# A nanobody against a universal stress protein

Near the end of our target's chain, on a loop, sits a phenylalanine whose ring draws side chains from several parts of the binder. The target is a universal stress protein from Burkholderiales, and the binder is a nanobody of 121 residues.

Target sequence: MFTKIMIPTDGSVLGDIAAAEGIRTAAKLGAEVFFIHVAREYEKSGLGKSISKADYEAAVKVAGEKILHPLELFASEMGVKHKSILGIANHIALAIVREAREYGCDMIFIGSNGCAGWDHVLMGSVSNKVLASAEIPVLVYRLREDELPDDSPNYHESAVFVFPPA

Starting nanobody: QVQLVESGGGLVQAGGSLRLSCAASGYTYPIYFMGWFRQAPGKEREGVAAMNIILGRPLYADSVKGRFTISRDKGKNTVYLQMDSLKPEDTATYYCAALTVGPGGYRKIHWGQGTQVTVSS

Structure prediction before any mutation:
């Protein structure tokens, strides 16, 4: 029986849907949830002269808290015991697997959809790497589009909720 | 099945404000996102603002950040778009959209009929 579920999150539209379903799943199982958001490490050459490491890490903390806080609120509303982990690492999937081991998680609940192209569901590189490296069960939550009617108006469903990263 | 009822459009002078609302009914599966898209004549429909109505997390197009605010009426599947500091380039038909997620993770986008917003200079 699954009792401790790690839910990685990136604050994306599709990632949020997966995280919310992970919380609902944990509620049905009576499981505790461990949210994790991992930001990349400071790269001096990539950021130029406009931001220091200290300023970068402060911004990452603020952004991570904004990503995690709504999930914490929803988990509380659902009566789900939870903890939140904010990490900084260059290899995001390995950090997720390491923290899942550290907290004794017995499942990783992860969305298959990343910030991918507007016209297809892409298994995110993080999800693939977690699946390849995890030693515990991984539930991959997949979002799919309904089939469009042959005579439907031309619209781009994948573009409906795609915004630049915050 | 899913019906989106929009209201609040109209004519306003530049610098003015409008508040749009959209209420969803007839849904069988959970609505995860509701939001607003707009289309000016001769242009492609573009996202304006959206909200994960389960989590309360808003998203904004860069062109409207700081001027527009999306909010929800929790538990009622209703969203509002407060549009402040309106500009003539905000003139468009504004469409409410809702994203439902059914069994097996199938997602579907539902559209309202649109409401006109006209900003005079």
């Amino acid at each position: 029986m699954f009792t401790k579920i790690m839910i990685p999150t990136d604050g994306s539209v599709l990632g949020d849907i997966a995280a919310a379903e992970g919380i609902r799943t944990a509620a049905k199982l009576g499981a505790e949830v461990f949210f994790i958001h991992v930001a990349r490490e400071y790269e001096k050459s990539g950021l130029g002269k406009s931001i220091s490491k200290a300023d970068y890490e402060a911004a990452v903390k603020v952004a991570g808290e904004k990503i995690l806080h709504p999930l914490e609120l929803f988990a509380s509303e659902m009566g789900v015991k939870h903890k939140s982990i904010l990490g900084i690492a260059n290899h995001i999937a390995l950090a997720i697997v390491r923290e899942a081991r550290e907290y004794g998680c017995d499942m990783i609940f992860i969305g298959s959809n990343g910030c991918a192209g507007w016209d297809h569901v892409l298994m995110g590189s993080v999800s693939n790497k977690v699946l390849a490296s995890a030693e515990i069960p991984v539930l991959v939550y997949r979002l799919r589009e309904d089939e469009l009617p042959d005579d439907s108006p031309n619209y781009h469903e994948s573009a409906v909720f795609v915004f630049p990263p915050a | 099945q899913v019906q989106l009822v929009e209201s609040g459009g109209g004519l306003v002078q530049a610098g003015g404000s409008l508040r749009l609302s959209c209420a969803a009914s007839g849904y069988t599966y959970p609505i995860y996102f509701m939001g607003w898209f707009r289309q000016a004549p001769g242009k492609e429909r573009e996202g304006v603002a959206a909200m994960n109505i389960i989590l309360g997390r808003p998203l904004y197009a860069d062109s409207v950040k700081g001027r527009f605010t999306i909010s929800r009426d929790k538990g009622k599947n209703t969203v509002y778009l407060q549009m402040d500091s309106l500009k003539p380039e905000d003139t468009a038909t504004y469409y409410c959209a809702a994203l439902t997620v059914g069994p097996g993770g199938y997602r579907k986008i539902h559209w309202g009929q649109g409401t006109q917003v006209t900003v005079s200079s």

Numbering runs sequentially along each chain, without an antibody numbering scheme. Every structure and every change in binding here is a computed prediction, and none has been confirmed by measurement.

That phenylalanine is the target's F161, with V160 and F163 beside it. Elsewhere, the target's helices offer greasy side chains such as I17 and F74 among the charges of D16, E21 and R24, and another loop presents L143 through D146. Each round makes one edit to the best design so far, and we compare the two.

## The phenylalanine loop and the helical face

Round 1 makes A50G in CDR2, and the edit is computed to be strongly unfavorable. The binder's alanine rests against the target's F161 and F163. With glycine, no reliable bound arrangement emerges, so we have no new contacts to inspect. Removing the methyl group may leave a gap beside the rings, or it may loosen the binder's backbone. We keep alanine.

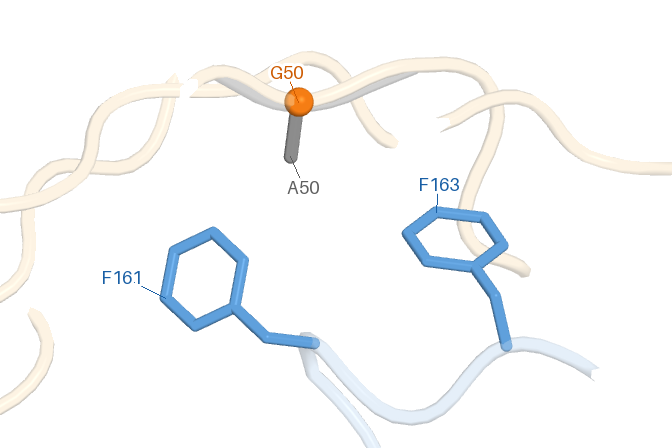
A50G near target F161 and F163, with the variant laid onto the earlier design's pose; in close-ups the old side chain is gray, the new one orange and target residues blue. The close-ups each come from a single predicted structure, whose polar contacts are dashed; the text counts only contacts that most of the models share.

In round 2, P30E in CDR1 is expected to enhance affinity. Proline only grazes the target's R24, whereas glutamate forms a salt bridge with it. The new charge also lies near the target's E21, but the attraction apparently outweighs that repulsion. Meanwhile, the binder's R57 takes over from L55 in touching target P70. We carry E30 forward.

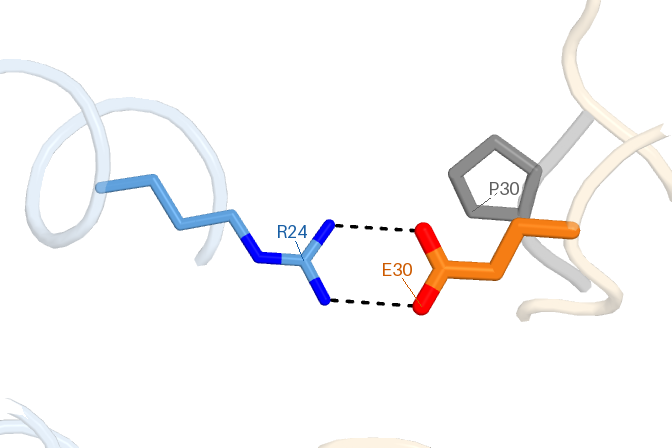
P30E beside target R24.

## The L143 loop and the edge of the helices

Round 3 brings R107L in CDR3, which outperforms the best design so far in silico. Arginine lies against the target's L14 and E145, makes a salt bridge to E145, and forms backbone hydrogen bonds with R144 and D146. Leucine keeps only the R144 bond from that set, but it settles against target L143, while the binder's V101 gains contact with target I17. Nonpolar packing seems to be worth more here than the salt bridge. L107 joins E30 in the design.

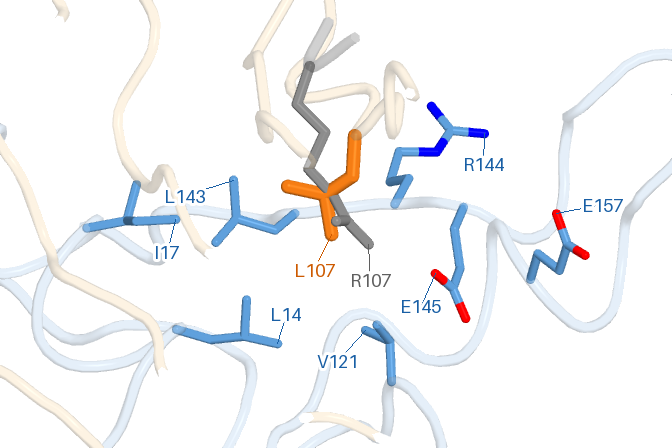
R107L among target L14, L143, R144 and E145.

Round 4 tries I54V in CDR2, and it is predicted to be harmful. Both side chains touch the target's F74, and the variant even gains a hydrogen bond from binder Y32 to target R24, so the contacts do not explain the loss. Valine, one carbon smaller, may cover the ring less fully. Isoleucine stays.

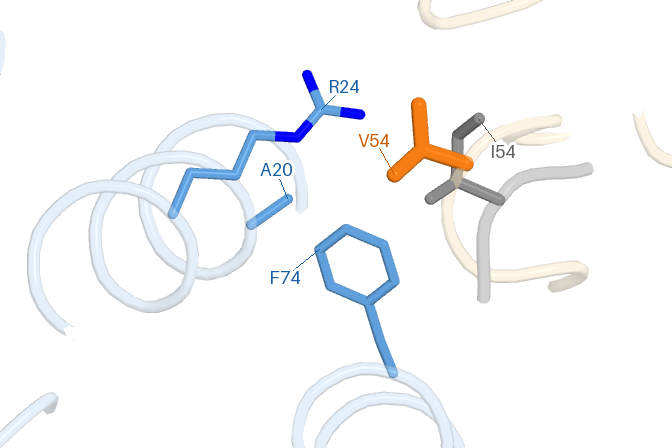
I54V near target F74, A20 and R24.

With L107I, round 5 scores level with the best design so far. Isoleucine preserves the packing against target L143 and the backbone bond to R144, and it also touches E145. The two isomers appear to do the same nonpolar job, and we stay with leucine.

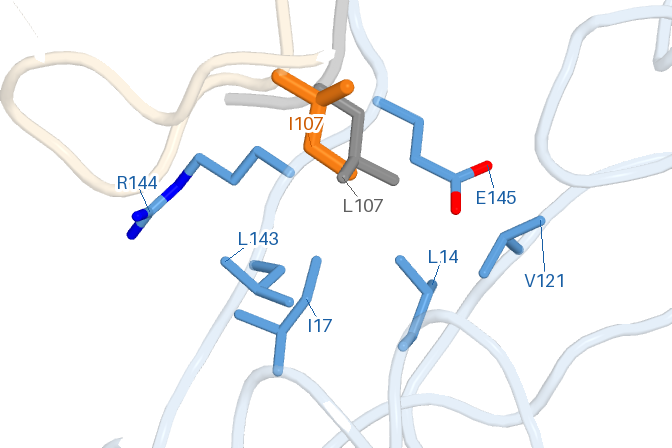
L107I beside target L143, R144 and E145.

The edit in round 6 is F33Y, in CDR1, and it is computed to be favorable. The binder's phenylalanine sits against target V13, I17 and F161, linking the helical face to the phenylalanine loop. Tyrosine keeps all of that and adds a hydrogen bond to the backbone of V13. The likely benefit is a hydroxyl that finds a partner at no cost to the ring's packing. The best design so far now carries E30, Y33 and L107.

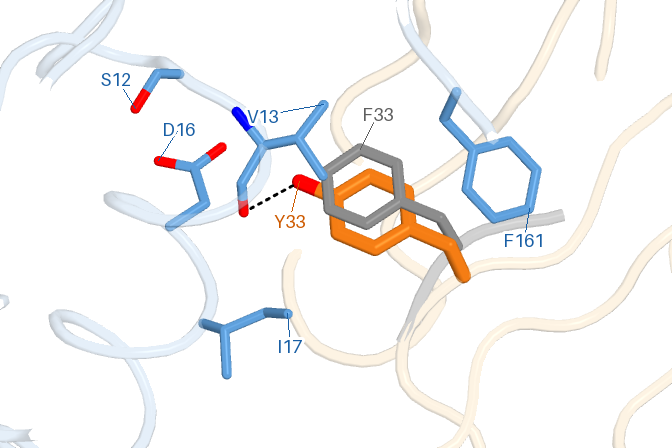
F33Y among target V13, I17 and F161.

## CDR3 and the loops it faces

Round 7 puts P103E into CDR3 and is expected to leave affinity about unchanged. Neither proline nor glutamate makes a lasting contact with the target, so the added charge presumably just meets water. We keep proline.

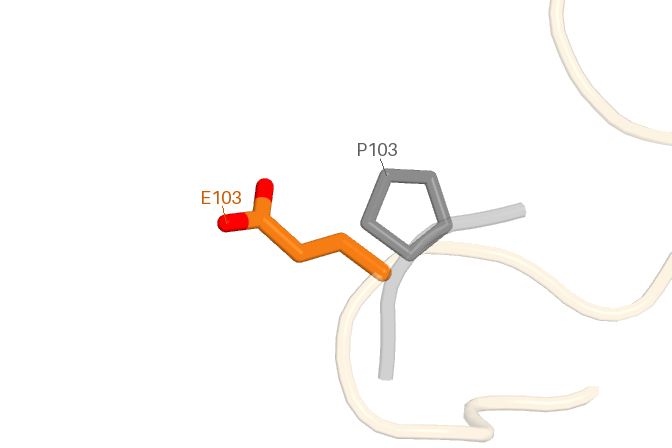
P103E, with no target residue close enough to be drawn.

Y106N, in round 8, is predicted to be harmless, though it brings no gain. The binder's tyrosine lies against target R144 and D146. Asparagine gives up that packing and hydrogen-bonds to the backbone of D146. This may be an even trade, or neither interaction may matter much. Tyrosine remains.

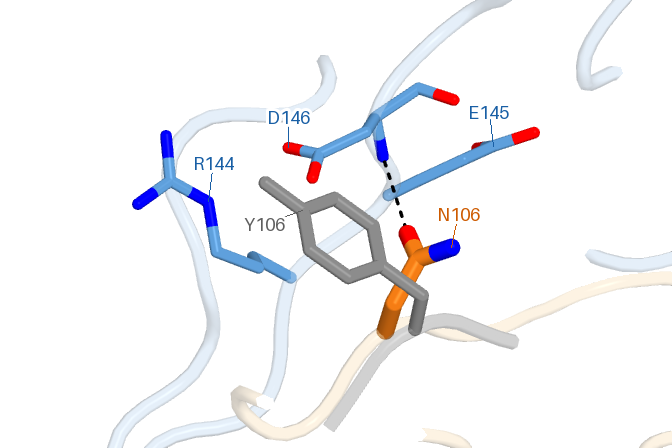
Y106N beside target R144, E145 and D146.

In round 9, G35R at the end of CDR1 scores below the best design so far. Glycine only brushes the target's F161. Arginine reaches target P164, but the binder's A50 loses contact with F163. A long, charged side chain probably fits poorly beside this hydrophobic loop and nudges it aside. We retain glycine.

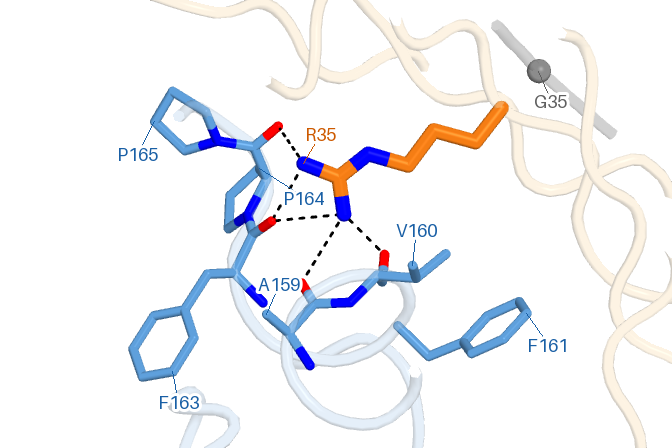
G35R near target F161, F163 and P164.

Round 10 tests I109T in CDR3, which is computed to be neutral. Isoleucine leans on the target's V160, whereas threonine touches the neighboring A159 and hydrogen-bonds to its backbone. The polar contact plausibly makes up for the lost nonpolar one. With nothing gained, I109 stays.

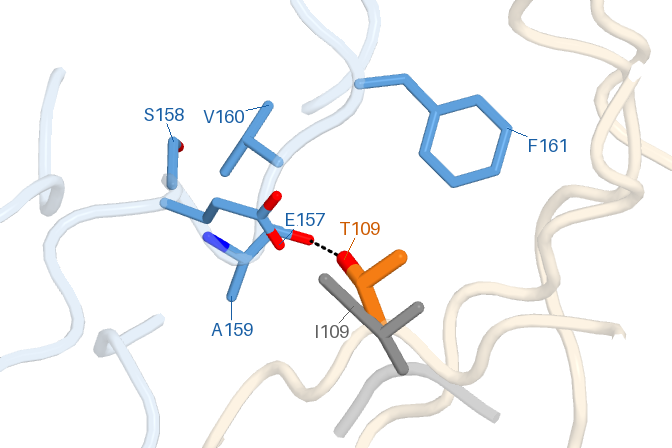
I109T near target A159, V160 and F161.

Y106R, the edit of round 11, performs about as well as the best design so far in silico. Tyrosine's packing against target R144 and D146 disappears, and the new positive charge sits close to that of R144. We might expect a penalty, yet none shows. Together with the asparagine result, this suggests that side chain 106 contributes little. We leave it as tyrosine.

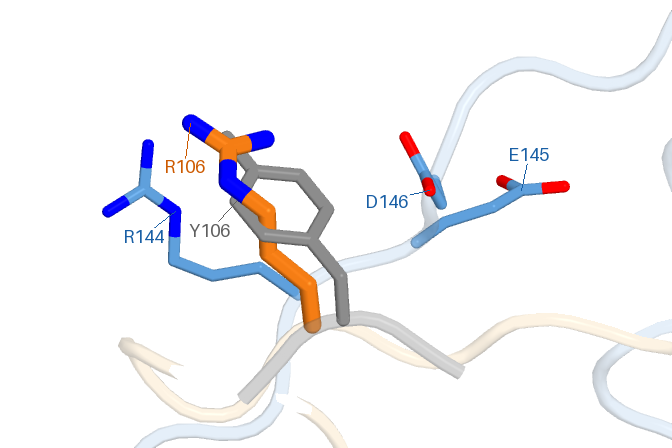
Y106R beside target R144 and D146.

## Around D16, R24 and the CDR3 backbone

Round 12 makes R57N in CDR2, with no appreciable change in predicted affinity. The binder's arginine looks busy: it lies against target D16, I67 and P70, forms a salt bridge with D16, and hydrogen-bonds to the backbone of K66 and I67. Asparagine manages just a hydrogen bond to D16 and contact with P70. The contacts alone do not explain the tie, although arginine does pay a price for shedding water and holding its long chain still. R57 is kept.

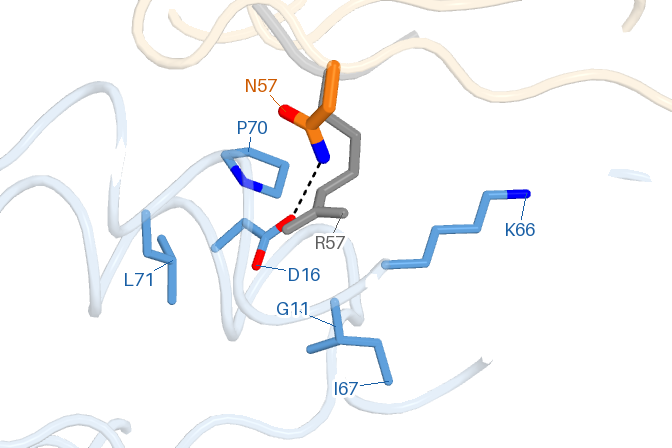
R57N among target D16, K66, I67 and P70.

Round 13 returns to L107I, now with Y33 present, and again the edit is computed to be neutral. In this background, leucine touches target L14, L143 and R144. Isoleucine packs only against L143, but it keeps the backbone bond to R144 and adds one to D146. What the isomers share, an aliphatic group on L143 and a backbone paired with R144, is probably what counts. Leucine remains.

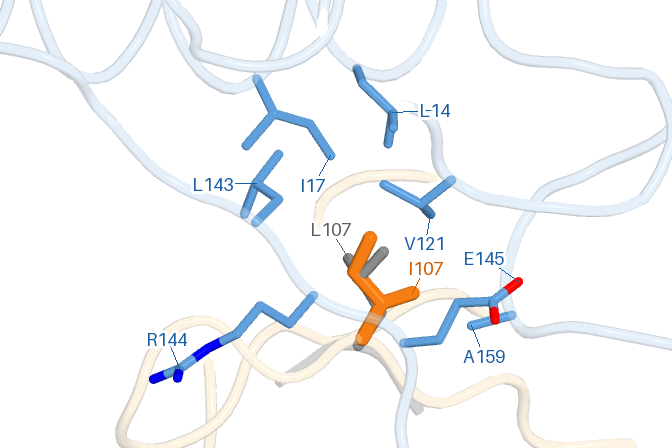
L107I among target L14, L143 and R144.

E30P in round 14 restores the starting residue and is expected to reduce affinity. Proline has no persistent contact with the target, so the salt bridge to R24 goes, along with the repulsion from E21. The binder's L107 picks up contact with target E145, evidently too little to compensate. This mirrors round 2 and supports the salt bridge as the reason glutamate helps. We keep E30.

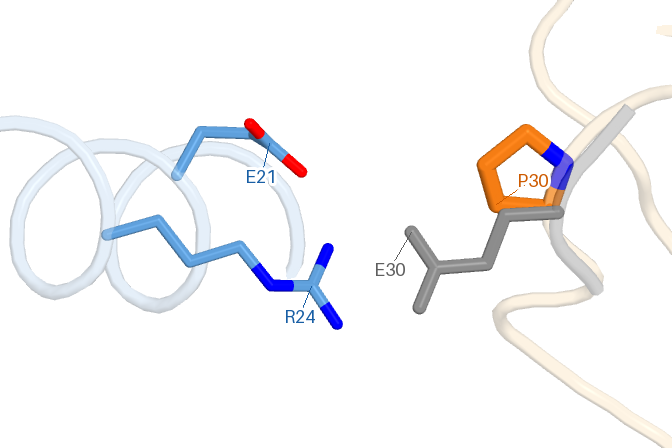
E30P near target E21 and R24.

Round 15 introduces G105Q in CDR3 and scores about even with the best design so far. Glycine forms a backbone hydrogen bond with the target's R144. Glutamine preserves it, and its side chain both touches and hydrogen-bonds to target Y141. Those additions bring no predicted gain, which suggests that the backbone does the useful work here. Glycine stays.

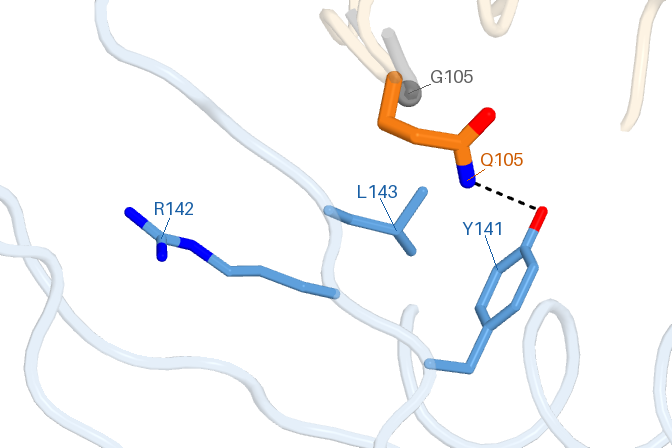
G105Q beside target Y141, R142 and L143.

## Close quarters along the loops and helices

In round 16, A97L at the base of CDR3 is predicted to be neither helpful nor harmful. Alanine contacts the target's F161, while the larger leucine merely skims V160. The binder's W111 gains contact with target E157, and A50 loses F163. The interface seems to shift to make room. Since G35R loses that same F163 contact, its loss alone is unlikely to explain round 9. We keep A97.

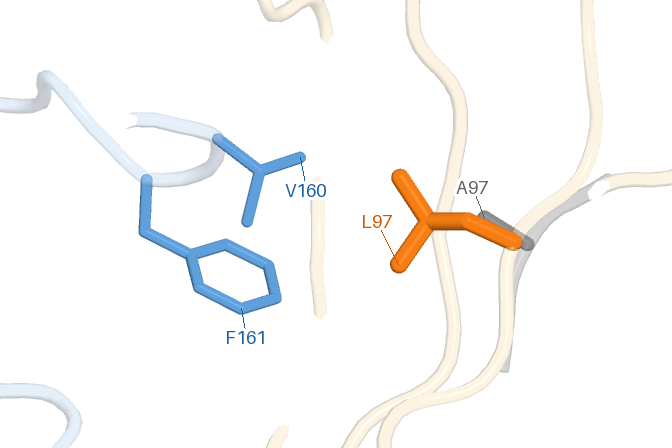
A97L beside target V160 and F161.

Round 17 makes N52Y in CDR2, and it underperforms by a wide margin in silico. Asparagine sits in light contact with the target's D16 and I17. Tyrosine presses against D16, and the binder's L55 loses contact with target A20. The ring may be too bulky for this space, disturbing how CDR2 rests on the helix. Asparagine stays.

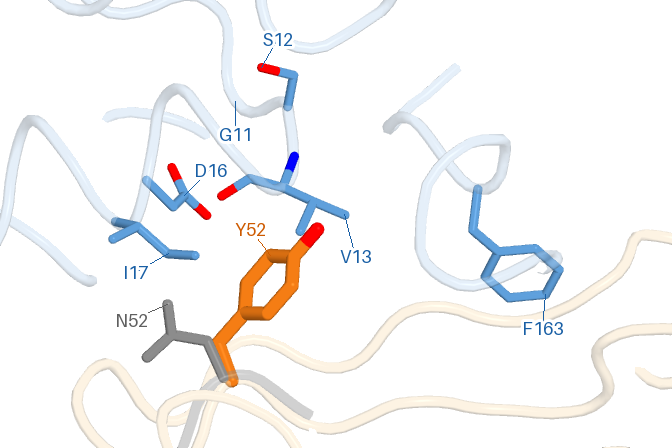
N52Y near target V13, D16 and I17.

L107H, in round 18, is expected to reduce affinity sharply. Histidine still touches target L143 and reaches E145, but leucine's packing against L14 and R144 is gone. A side-chain hydrogen bond to the R144 backbone replaces the backbone-to-backbone one. Farther away, binder L55 loses target A20, E30 moves away from target E21, and Y32 gains a hydrogen bond to target R24, hinting at a wider shift.

Isoleucine also sheds some of that packing without penalty, so the likelier problems are histidine's polar ring and the lost backbone pairing. We keep leucine.

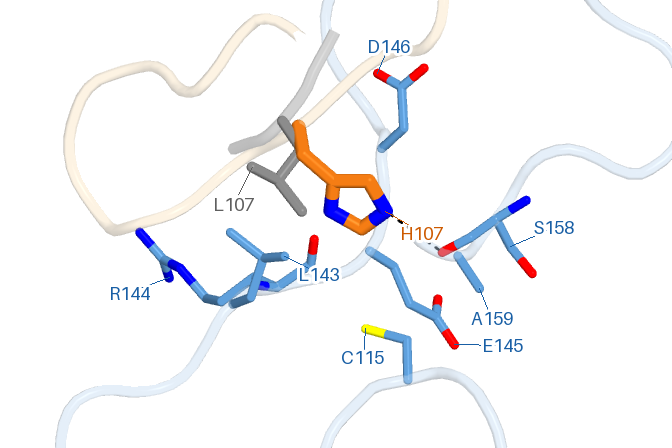
L107H beside target L143, R144 and E145.

## What this target wants from a binder

The best design overall is the one from round 6, carrying P30E, F33Y and R107L. It scores far above the starting nanobody, and its interface is predicted with confidence.

Final nanobody: QVQLVESGGGLVQAGGSLRLSCAASGYTYEIYYMGWFRQAPGKEREGVAAMNIILGRPLYADSVKGRFTISRDKGKNTVYLQMDSLKPEDTATYYCAALTVGPGGYLKIHWGQGTQVTVSS

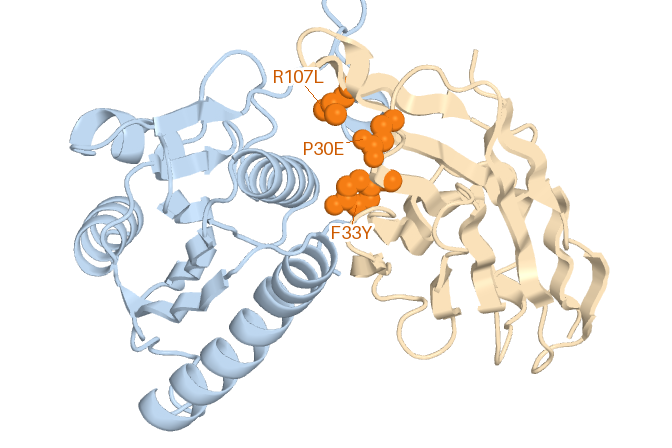
The final complex, with the target pale blue, the binder pale orange and the side chains that differ from the start as orange spheres.

The predictions favor a nonpolar center with a few well-placed polar contacts. Binder F37, A50, L59, A97 and L99 surround the target's F161 and F163. Within that group, alanine is much preferred to glycine at 50, while 97 also accepts leucine. On the helices, the predictions favor tyrosine at binder position 33, to pack and reach the V13 backbone, glutamate at 30 to pair with R24, and isoleucine at 54 against F74.

Along the target's L143 loop, they favor leucine or isoleucine at binder position 107, with the backbone at 105 and 107 bonded to R144. The side chains at 57, 103, 105, 106 and 109 tolerate the replacements tried, without gain.

The predictions argue against trimming 50 or 54, adding bulk such as arginine at 35 or tyrosine at 52, restoring proline at 30, and placing arginine or especially histidine at 107. For this target, they favor a side chain that suits its surroundings over one that simply makes more contacts.